Designing a nanobody against Leucobacter glutaredoxin

A tyrosine, able both to pack and to hydrogen-bond, sits in a loop of Leucobacter glutaredoxin, beside a helix carrying hydrophobic and basic side chains. Together they form the site addressed here by a nanobody. All structures and outcomes below are computed predictions, not laboratory measurements.

Target sequence, possibly one domain of the protein: MPTQQITIFTAGPSCIQCRLTEKLLSSLGFAYELRPADALSDELRAQAMALGAVIQAPLVLVRDASGELAQAWGGYRPDLIDVLAGERMLAA

Starting binder: QVQLQESGGGLVQPGGSLRLSCAASGLTSPPNVWGWFRQAPGKEREFVAMIDGIVRITDYADSVKGRFTISRDNGKNTVYLQMDSLKPEDTAVYYCAALRVPRGPNAPEVAEPSWGQGTQVTVSS

The two are predicted to dock like this:
């Protein structure tokens, strides 16, 4: 199983959706990197949009083990986080 | 269009307790995520607590952990904040926030939170 590499671009501690995303990922044992939303480059924004993400905080980027951007989404998506958790279990 | 009504604020001595309520009405789709925020005079609004009723997680600001408990009423569109061991620094207007997080493979963007009008909590030594 590739180890997913997760980056969250957050609007800060007052962002409800950002906090829920962080809390759910942590409760499921995922590691992730936090970056401020204003650090999102135009290139990464375009790559996320090409994968179908709507640009909305939090912006979550999932890279596969090779470092390639495999999935991206905006907002709190517990359904997508649950899918990641299921895939990790199957790969273990 | 969601309407939120907070209640339960008041004046309390340090060490006392209050229970805030927030009821949602005007819903075609009920909220599935709730939060409490507070704003003291001259300060920015700050996060207090949140609850996601779908995956059953909660989160709290460090300043209130162990003293405040967020909960929701099953079968009603109501969230509560139990505030124990109150301190003067808890004095603020408390705002309820609610949002609906859509689910499914083609779920639309999450709308901005709806906010209540606020309820005053005053902890006076």
């Amino acid at each position: 199983m590739p180890t997913q590499q997760i980056t969250i671009f957050t609007a800060g501690p007052s962002c409800i959706q950002c906090r829920l995303t962080e809390k759910l990922l942590s409760s499921l044992g995922f590691a992730y990197e936090l970056r401020p939303a204003d650090a999102l480059s135009d290139e990464l924004r375009a790559q996320a949009m090409a994968l179908g993400a709507v640009i909305q905080a939090p912006l979550v980027l999932v890279r596969d083990a090779s470092g390639e951007l495999a999935q991206a989404w905006g907002g709190y998506r517990p359904d997508l986080i649950d899918v990641l958790a299921g895939e990790r279990m199957l790969a273990a | 269009q969601v309407q939120l009504q907070e209640s339960g604020g008041g004046l309390v001595q340090p060490g006392g307790s209050l229970r805030l309520s927030c009821a949602a009405s005007g819903l075609t789709s009920p909220p599935n995520v709730w939060g409490w925020f507070r704003q003291a005079p001259g300060k920015e609004r700050e996060f207090v607590a949140m609850i996601d009723g779908i995956v059953r997680i909660t989160d709290y600001a460090d300043s209130v952990k162990g003293r405040f408990t967020i909960s929701r009423d099953n079968g009603k569109n109501t969230v509560y904040l139990q505030m124990d061991s109150l301190k003067p620094e808890d004095t603020a207007v408390y705002y309820c926030a609610a949002l609906r997080v859509p689910r499914g493979p083609n779920a639309p963007e999450v709308a901005e939170p709806s906010w209540g009008q606020g309820t005053q909590v005053t902890v006076s030594s």

Residues are numbered sequentially along each chain, not by an antibody convention.

Variant 1. With M50Y/V101Y, predicted binding is weaker than for the starting design. Binder Met50 in CDR2 originally rests on target Arg19 and Leu20, and Val101 in CDR3 on target Tyr76. The variant has no reliable pose; either new ring may be too bulky.

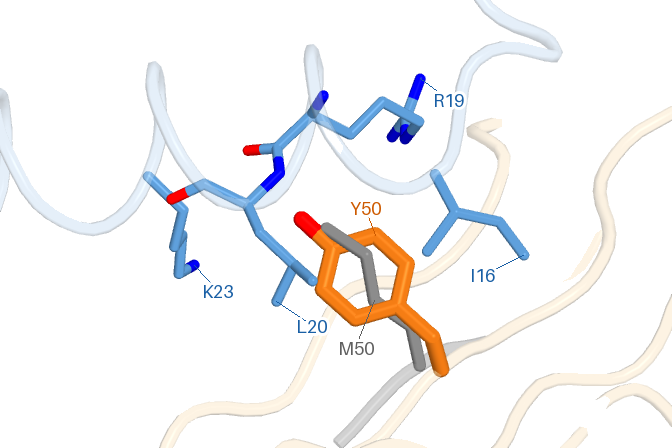
M50Y near target Ile16, Arg19, Leu20 and Lys23, with the old side chain gray, the new one orange and target residues blue. In every panel, a dashed line is a polar contact in that particular model; some don't hold up in repeat predictions, and the text doesn't count them.

Variant 2. D52Y/D59G comes out far behind in the prediction. In CDR2, Asp52 hydrogen-bonds to target Tyr76, while Asp59 forms a salt bridge with target Arg19 and lies against Lys23. Both carboxylates are removed, which may explain why the model cannot place the binder with confidence.

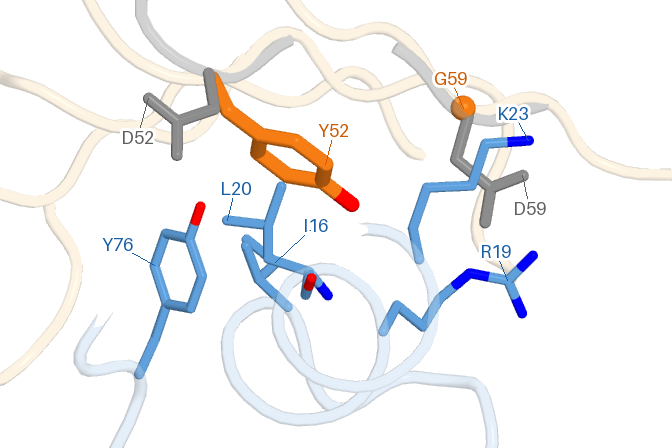
D52Y/D59G overlaid on the earlier pose, with target Ile16, Arg19, Leu20, Lys23 and Tyr76.

Variant 3. The calculation strongly disfavors D52F/I57V. Phenylalanine cannot make the hydrogen bond from position 52 to target Tyr76, and valine shortens a CDR2 side chain that covers target Leu20, Lys23 and Leu24. No dependable pose emerges, and either swap could be responsible.

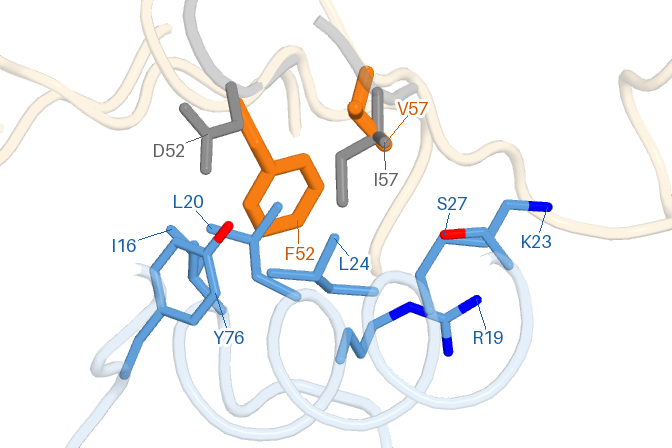
D52F/I57V overlaid on the earlier pose, with target Arg19, Leu20, Lys23, Leu24 and Tyr76.

Variant 4. N106H leaves computed binding about level. Neither asparagine nor histidine at this CDR3 position keeps a steady contact with the target, and the starting design stays in place.

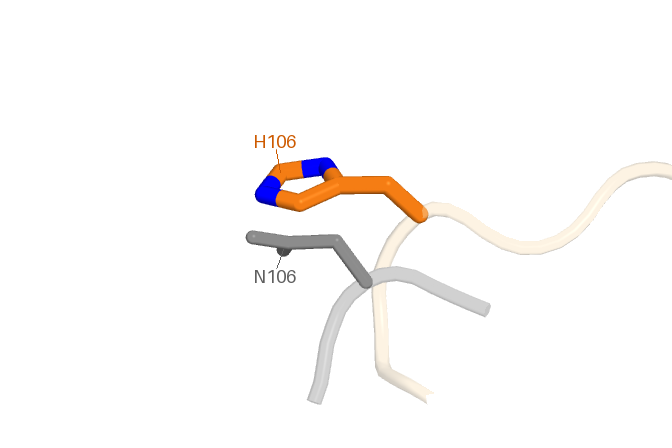
N106H, with no target residue close enough to draw.

Variant 5. For L99F/P113S, computed binding goes down. In CDR3, Leu99 touches target Ile16 and Gln17, whereas phenylalanine meets only Ile16. Serine gives up the packing of Pro113 on Ile16, and binder Val110 loses its backbone hydrogen bond to target Gln56, suggesting a less well seated loop.

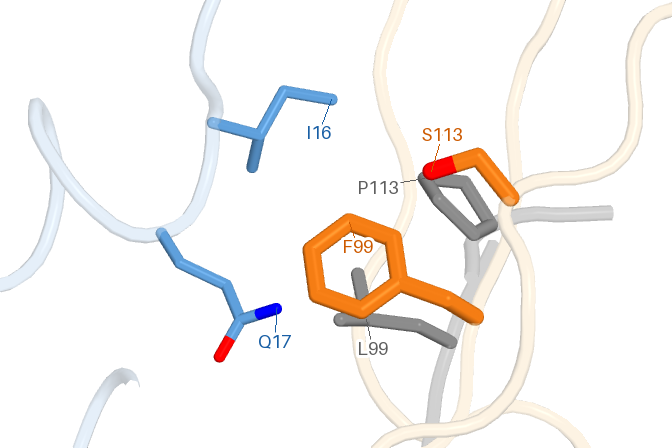
L99F/P113S beside target Ile16 and Gln17.

Variant 6. N32D/E109P comes out ahead in the prediction and becomes the best design so far. CDR1 position 32 has no steady target contact before or after, and CDR3 position 109 rests on target Val54 either way. Elsewhere, binder Asp59 gains a salt bridge with target Lys23, Val101 reaches target Pro78, and Trp115 meets target Ile16, while Leu99 draws away from Ile16 and Gln17. Proline may stiffen the loop usefully, but the two swaps are not tested apart.

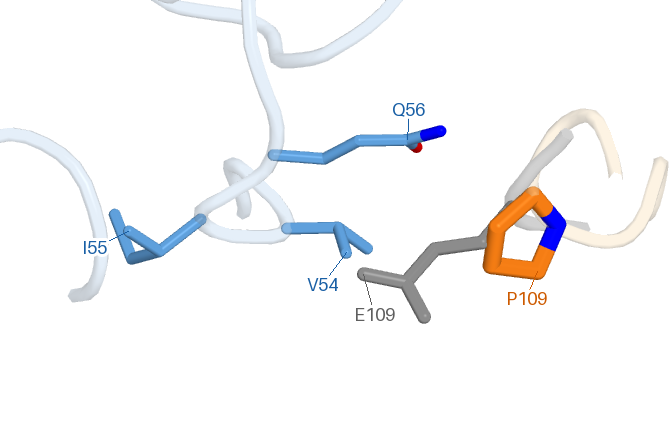
E109P beside target Val54, Ile55 and Gln56.

Variant 7. L99F alone is about even with the best design so far by the score, and is not kept. Leucine now only grazes the target, while phenylalanine packs on target Ile16 and Gln17. In an apparent trade, binder Pro113 and Trp115 leave Ile16, and binder Ile54 leaves target Pro78. This raises suspicion of P113S in variant 5, though the backgrounds differ.

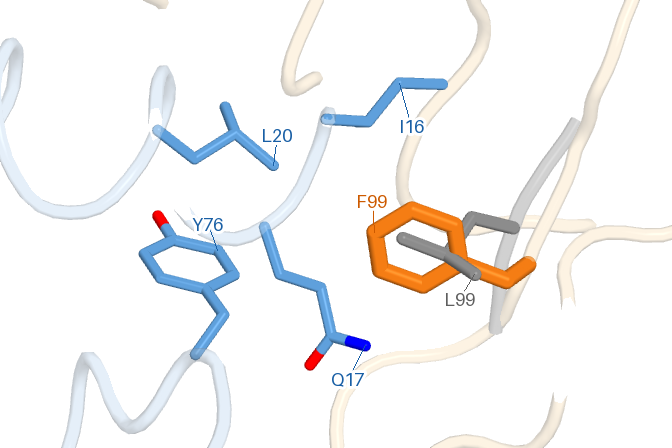
L99F with target Ile16, Gln17, Leu20 and Tyr76.

Variant 8. Predicted binding is stronger with N106H/V110P, and both swaps are carried forward. His106 still has no steady partner. Like valine, Pro110 packs on target Gln17 and makes a backbone hydrogen bond to Gln56, but it adds another to Gln17 and touches Tyr76. Binder Pro109 now meets Gln56, and the Ala111 backbone bonds to Gln17. Since N106H was neutral earlier, proline is the likelier cause, perhaps by holding the backbone in a suitable shape.

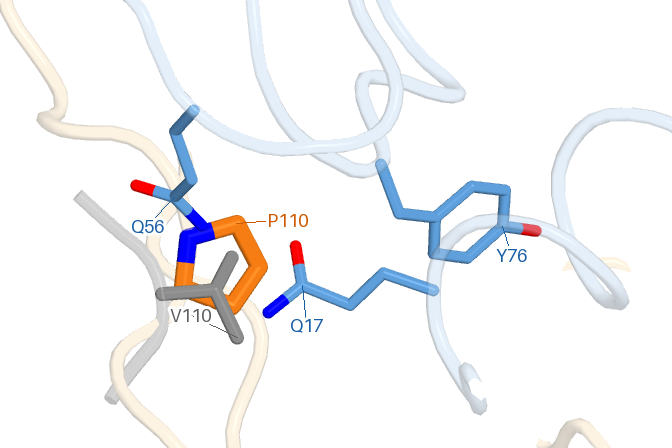
V110P among target Gln17, Gln56 and Tyr76.

Variant 9. P110N is inferior by the score. Asparagine keeps the backbone bond to target Gln56 and offers hydrogen bonds to Gln17 and the Tyr76 backbone. However, proline's packing on Tyr76 and backbone bond to Gln17 disappear, and binder Pro109 leaves Gln56. The ring's shape and rigidity seem worth more here than a polar side chain.

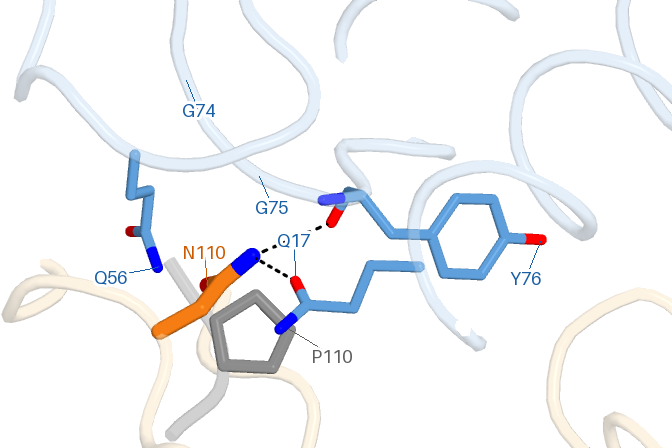
P110N with target Gln17, Gln56, Gly74, Gly75 and Tyr76.

Variant 10. V101L is disfavored by the calculation. Both side chains pack on target Tyr76 and Pro78, but with leucine, binder Asp52 leaves target Leu20, Ile54 leaves Pro78, and Asp59 loses its salt bridge to Lys23. Fresh packing by binder Ile57 and Leu99 does not compensate. The longer side chain may nudge the binder out of position, consistent with the tyrosine in variant 1.

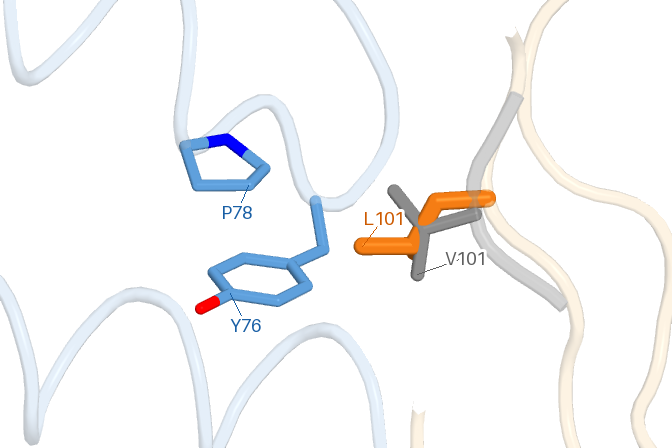
V101L against target Tyr76 and Pro78.

Variant 11. Computed binding goes down with V55I/D59W. CDR2 position 55 rests on target Leu24 either way. Tryptophan packs on target Leu20 and Lys23 but forfeits the salt bridges of Asp59 to Arg19 and Lys23, and binder Met50 shifts from Arg19 to Ile16. The missing charge is a plausible cause, although it is not isolated.

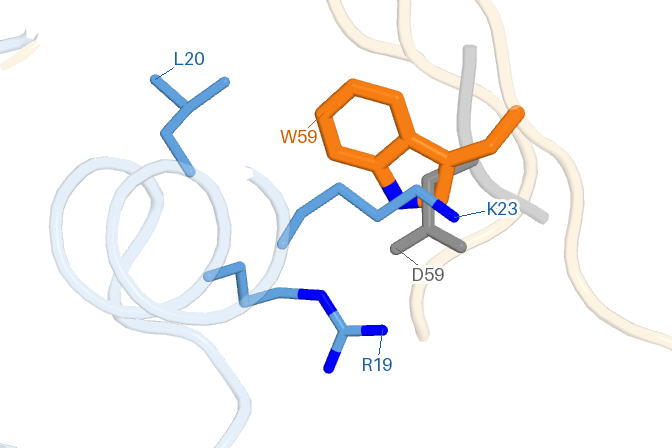
D59W beside target Arg19, Leu20 and Lys23.

Variant 12. D52S/P110I is far inferior by the score. Asp52 touches target Leu20 and hydrogen-bonds to Tyr76, which serine may be too short to reach. Isoleucine removes the proline constraint beside target Gln17 and Gln56. With the pose uncertain, the new contacts cannot be read.

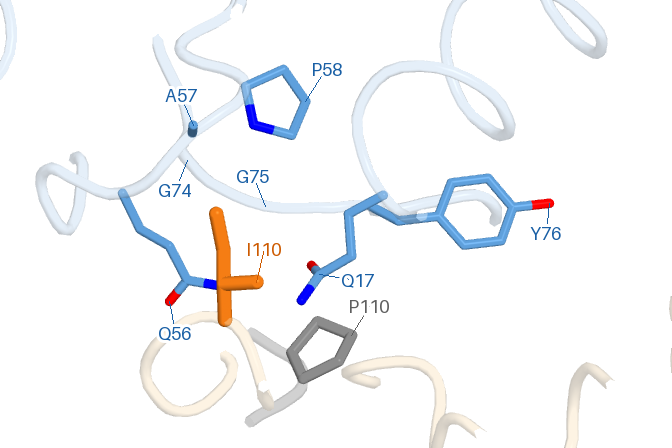
P110I overlaid on the earlier pose, with target Gln17, Gln56, Gly75 and Tyr76.

Variant 13. Under V33I/D52H, predicted binding is much weaker. Val33 in CDR1 sits on target Leu20, as does Asp52, so enlarging both could crowd that leucine. Histidine may also be a poor substitute in the bond to target Tyr76. The model settles on no trustworthy arrangement.

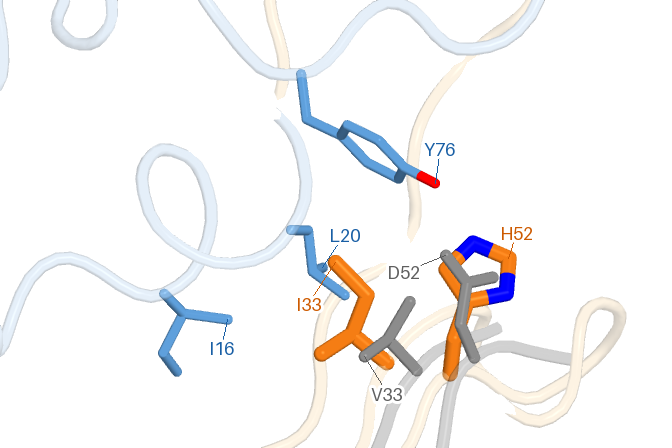
V33I/D52H near target Ile16, Leu20 and Tyr76.

Variant 14. D52T/L99V falls far behind in the prediction. Leu99 only brushes target Ile16, Gln17 and Leu20, so suspicion rests mainly on replacing Asp52, the partner of target Tyr76. Threonine lacks its charge and reach, but without a reliable pose this remains an inference.

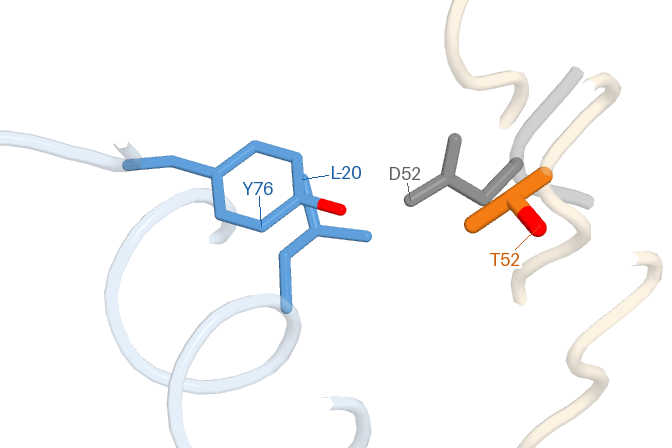
D52T near target Leu20 and Tyr76.

Variant 15. With V33W/D59G, computed binding goes down sharply. A large indole replaces the compact valine on target Leu20, and glycine removes the salt bridges to target Arg19 and Lys23. Crowding, lost charge or both could explain the absence of a credible pose.

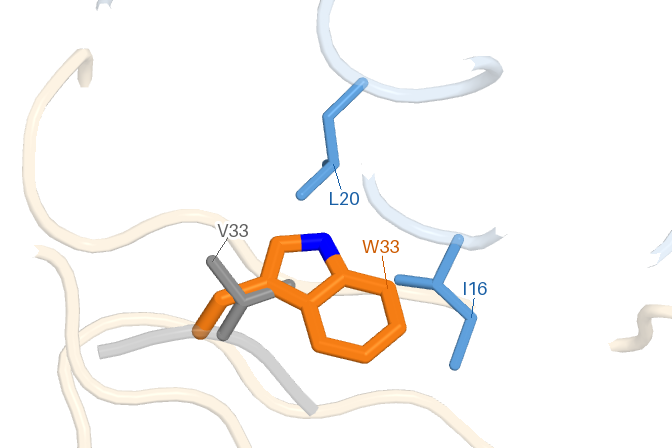
V33W near target Ile16 and Leu20.

Variant 16. G104Q is favored by the calculation and is kept. In the starting design, the backbone of CDR3 Gly104 bonds to target Arg77 and Asp79, but by now neither glycine nor glutamine makes a steady contact. Binder Ile57 regains target Leu20 and Leu24, and His106 meets Asp79. Meanwhile, binder Ile54 leaves target Pro78, Pro109 leaves target Val54, and Asp59 loses its Lys23 salt bridge. These contacts do not clearly explain the gain; the loop may simply settle differently.

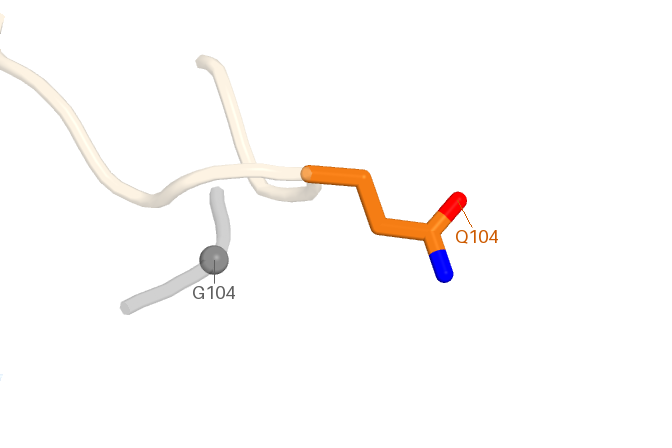
G104Q, with no target residue close enough to draw.

The best design overall is variant 16, carrying N32D/G104Q/N106H/E109P/V110P. Its predicted binding is much stronger than that of the start, although the modelled interface is only moderately confident.

Final binder: QVQLQESGGGLVQPGGSLRLSCAASGLTSPPDVWGWFRQAPGKEREFVAMIDGIVRITDYADSVKGRFTISRDNGKNTVYLQMDSLKPEDTAVYYCAALRVPRQPHAPPPAEPSWGQGTQVTVSS

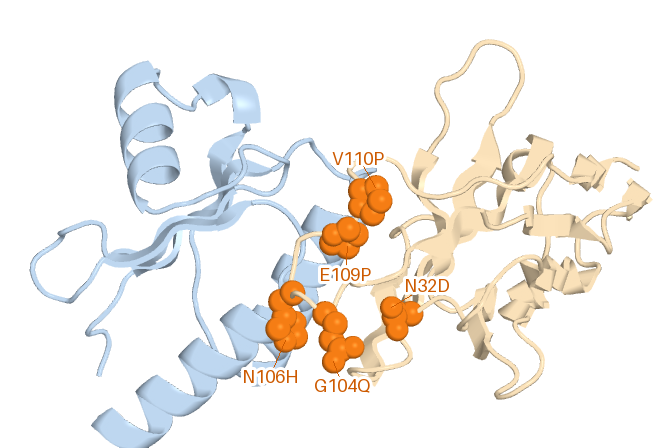
The final complex, with the target pale blue, the binder pale orange and side chains that differ from the start as orange spheres.

Against this target, the predictions favor hydrophobic cover for the helix: binder Val33, Met50, Val55 and Ile57 over target Leu20 and Leu24, and Phe37, Leu99 and Pro113 around target Ile16. They favor aspartate at binder position 52, bonded to target Tyr76, and at 59, paired with target Arg19. Every variant replacing either aspartate fares worse, though each also carries a second swap.

In CDR3, the predictions favor compact Val101 against target Tyr76 and Pro78, and a proline-rich stretch. In the final model, Pro108 rests on target Gly75 and Arg77, Pro109 packs on Gln17 and Tyr76 with a backbone bond to Gln56, and the Pro110 backbone bonds to Gln17. Glutamine is preferred to glycine at 104, apparently for indirect reasons. The changes to avoid are a larger side chain at 101, loss of proline at 110 and, more tentatively, loss of either aspartate or added bulk at 33 and 50.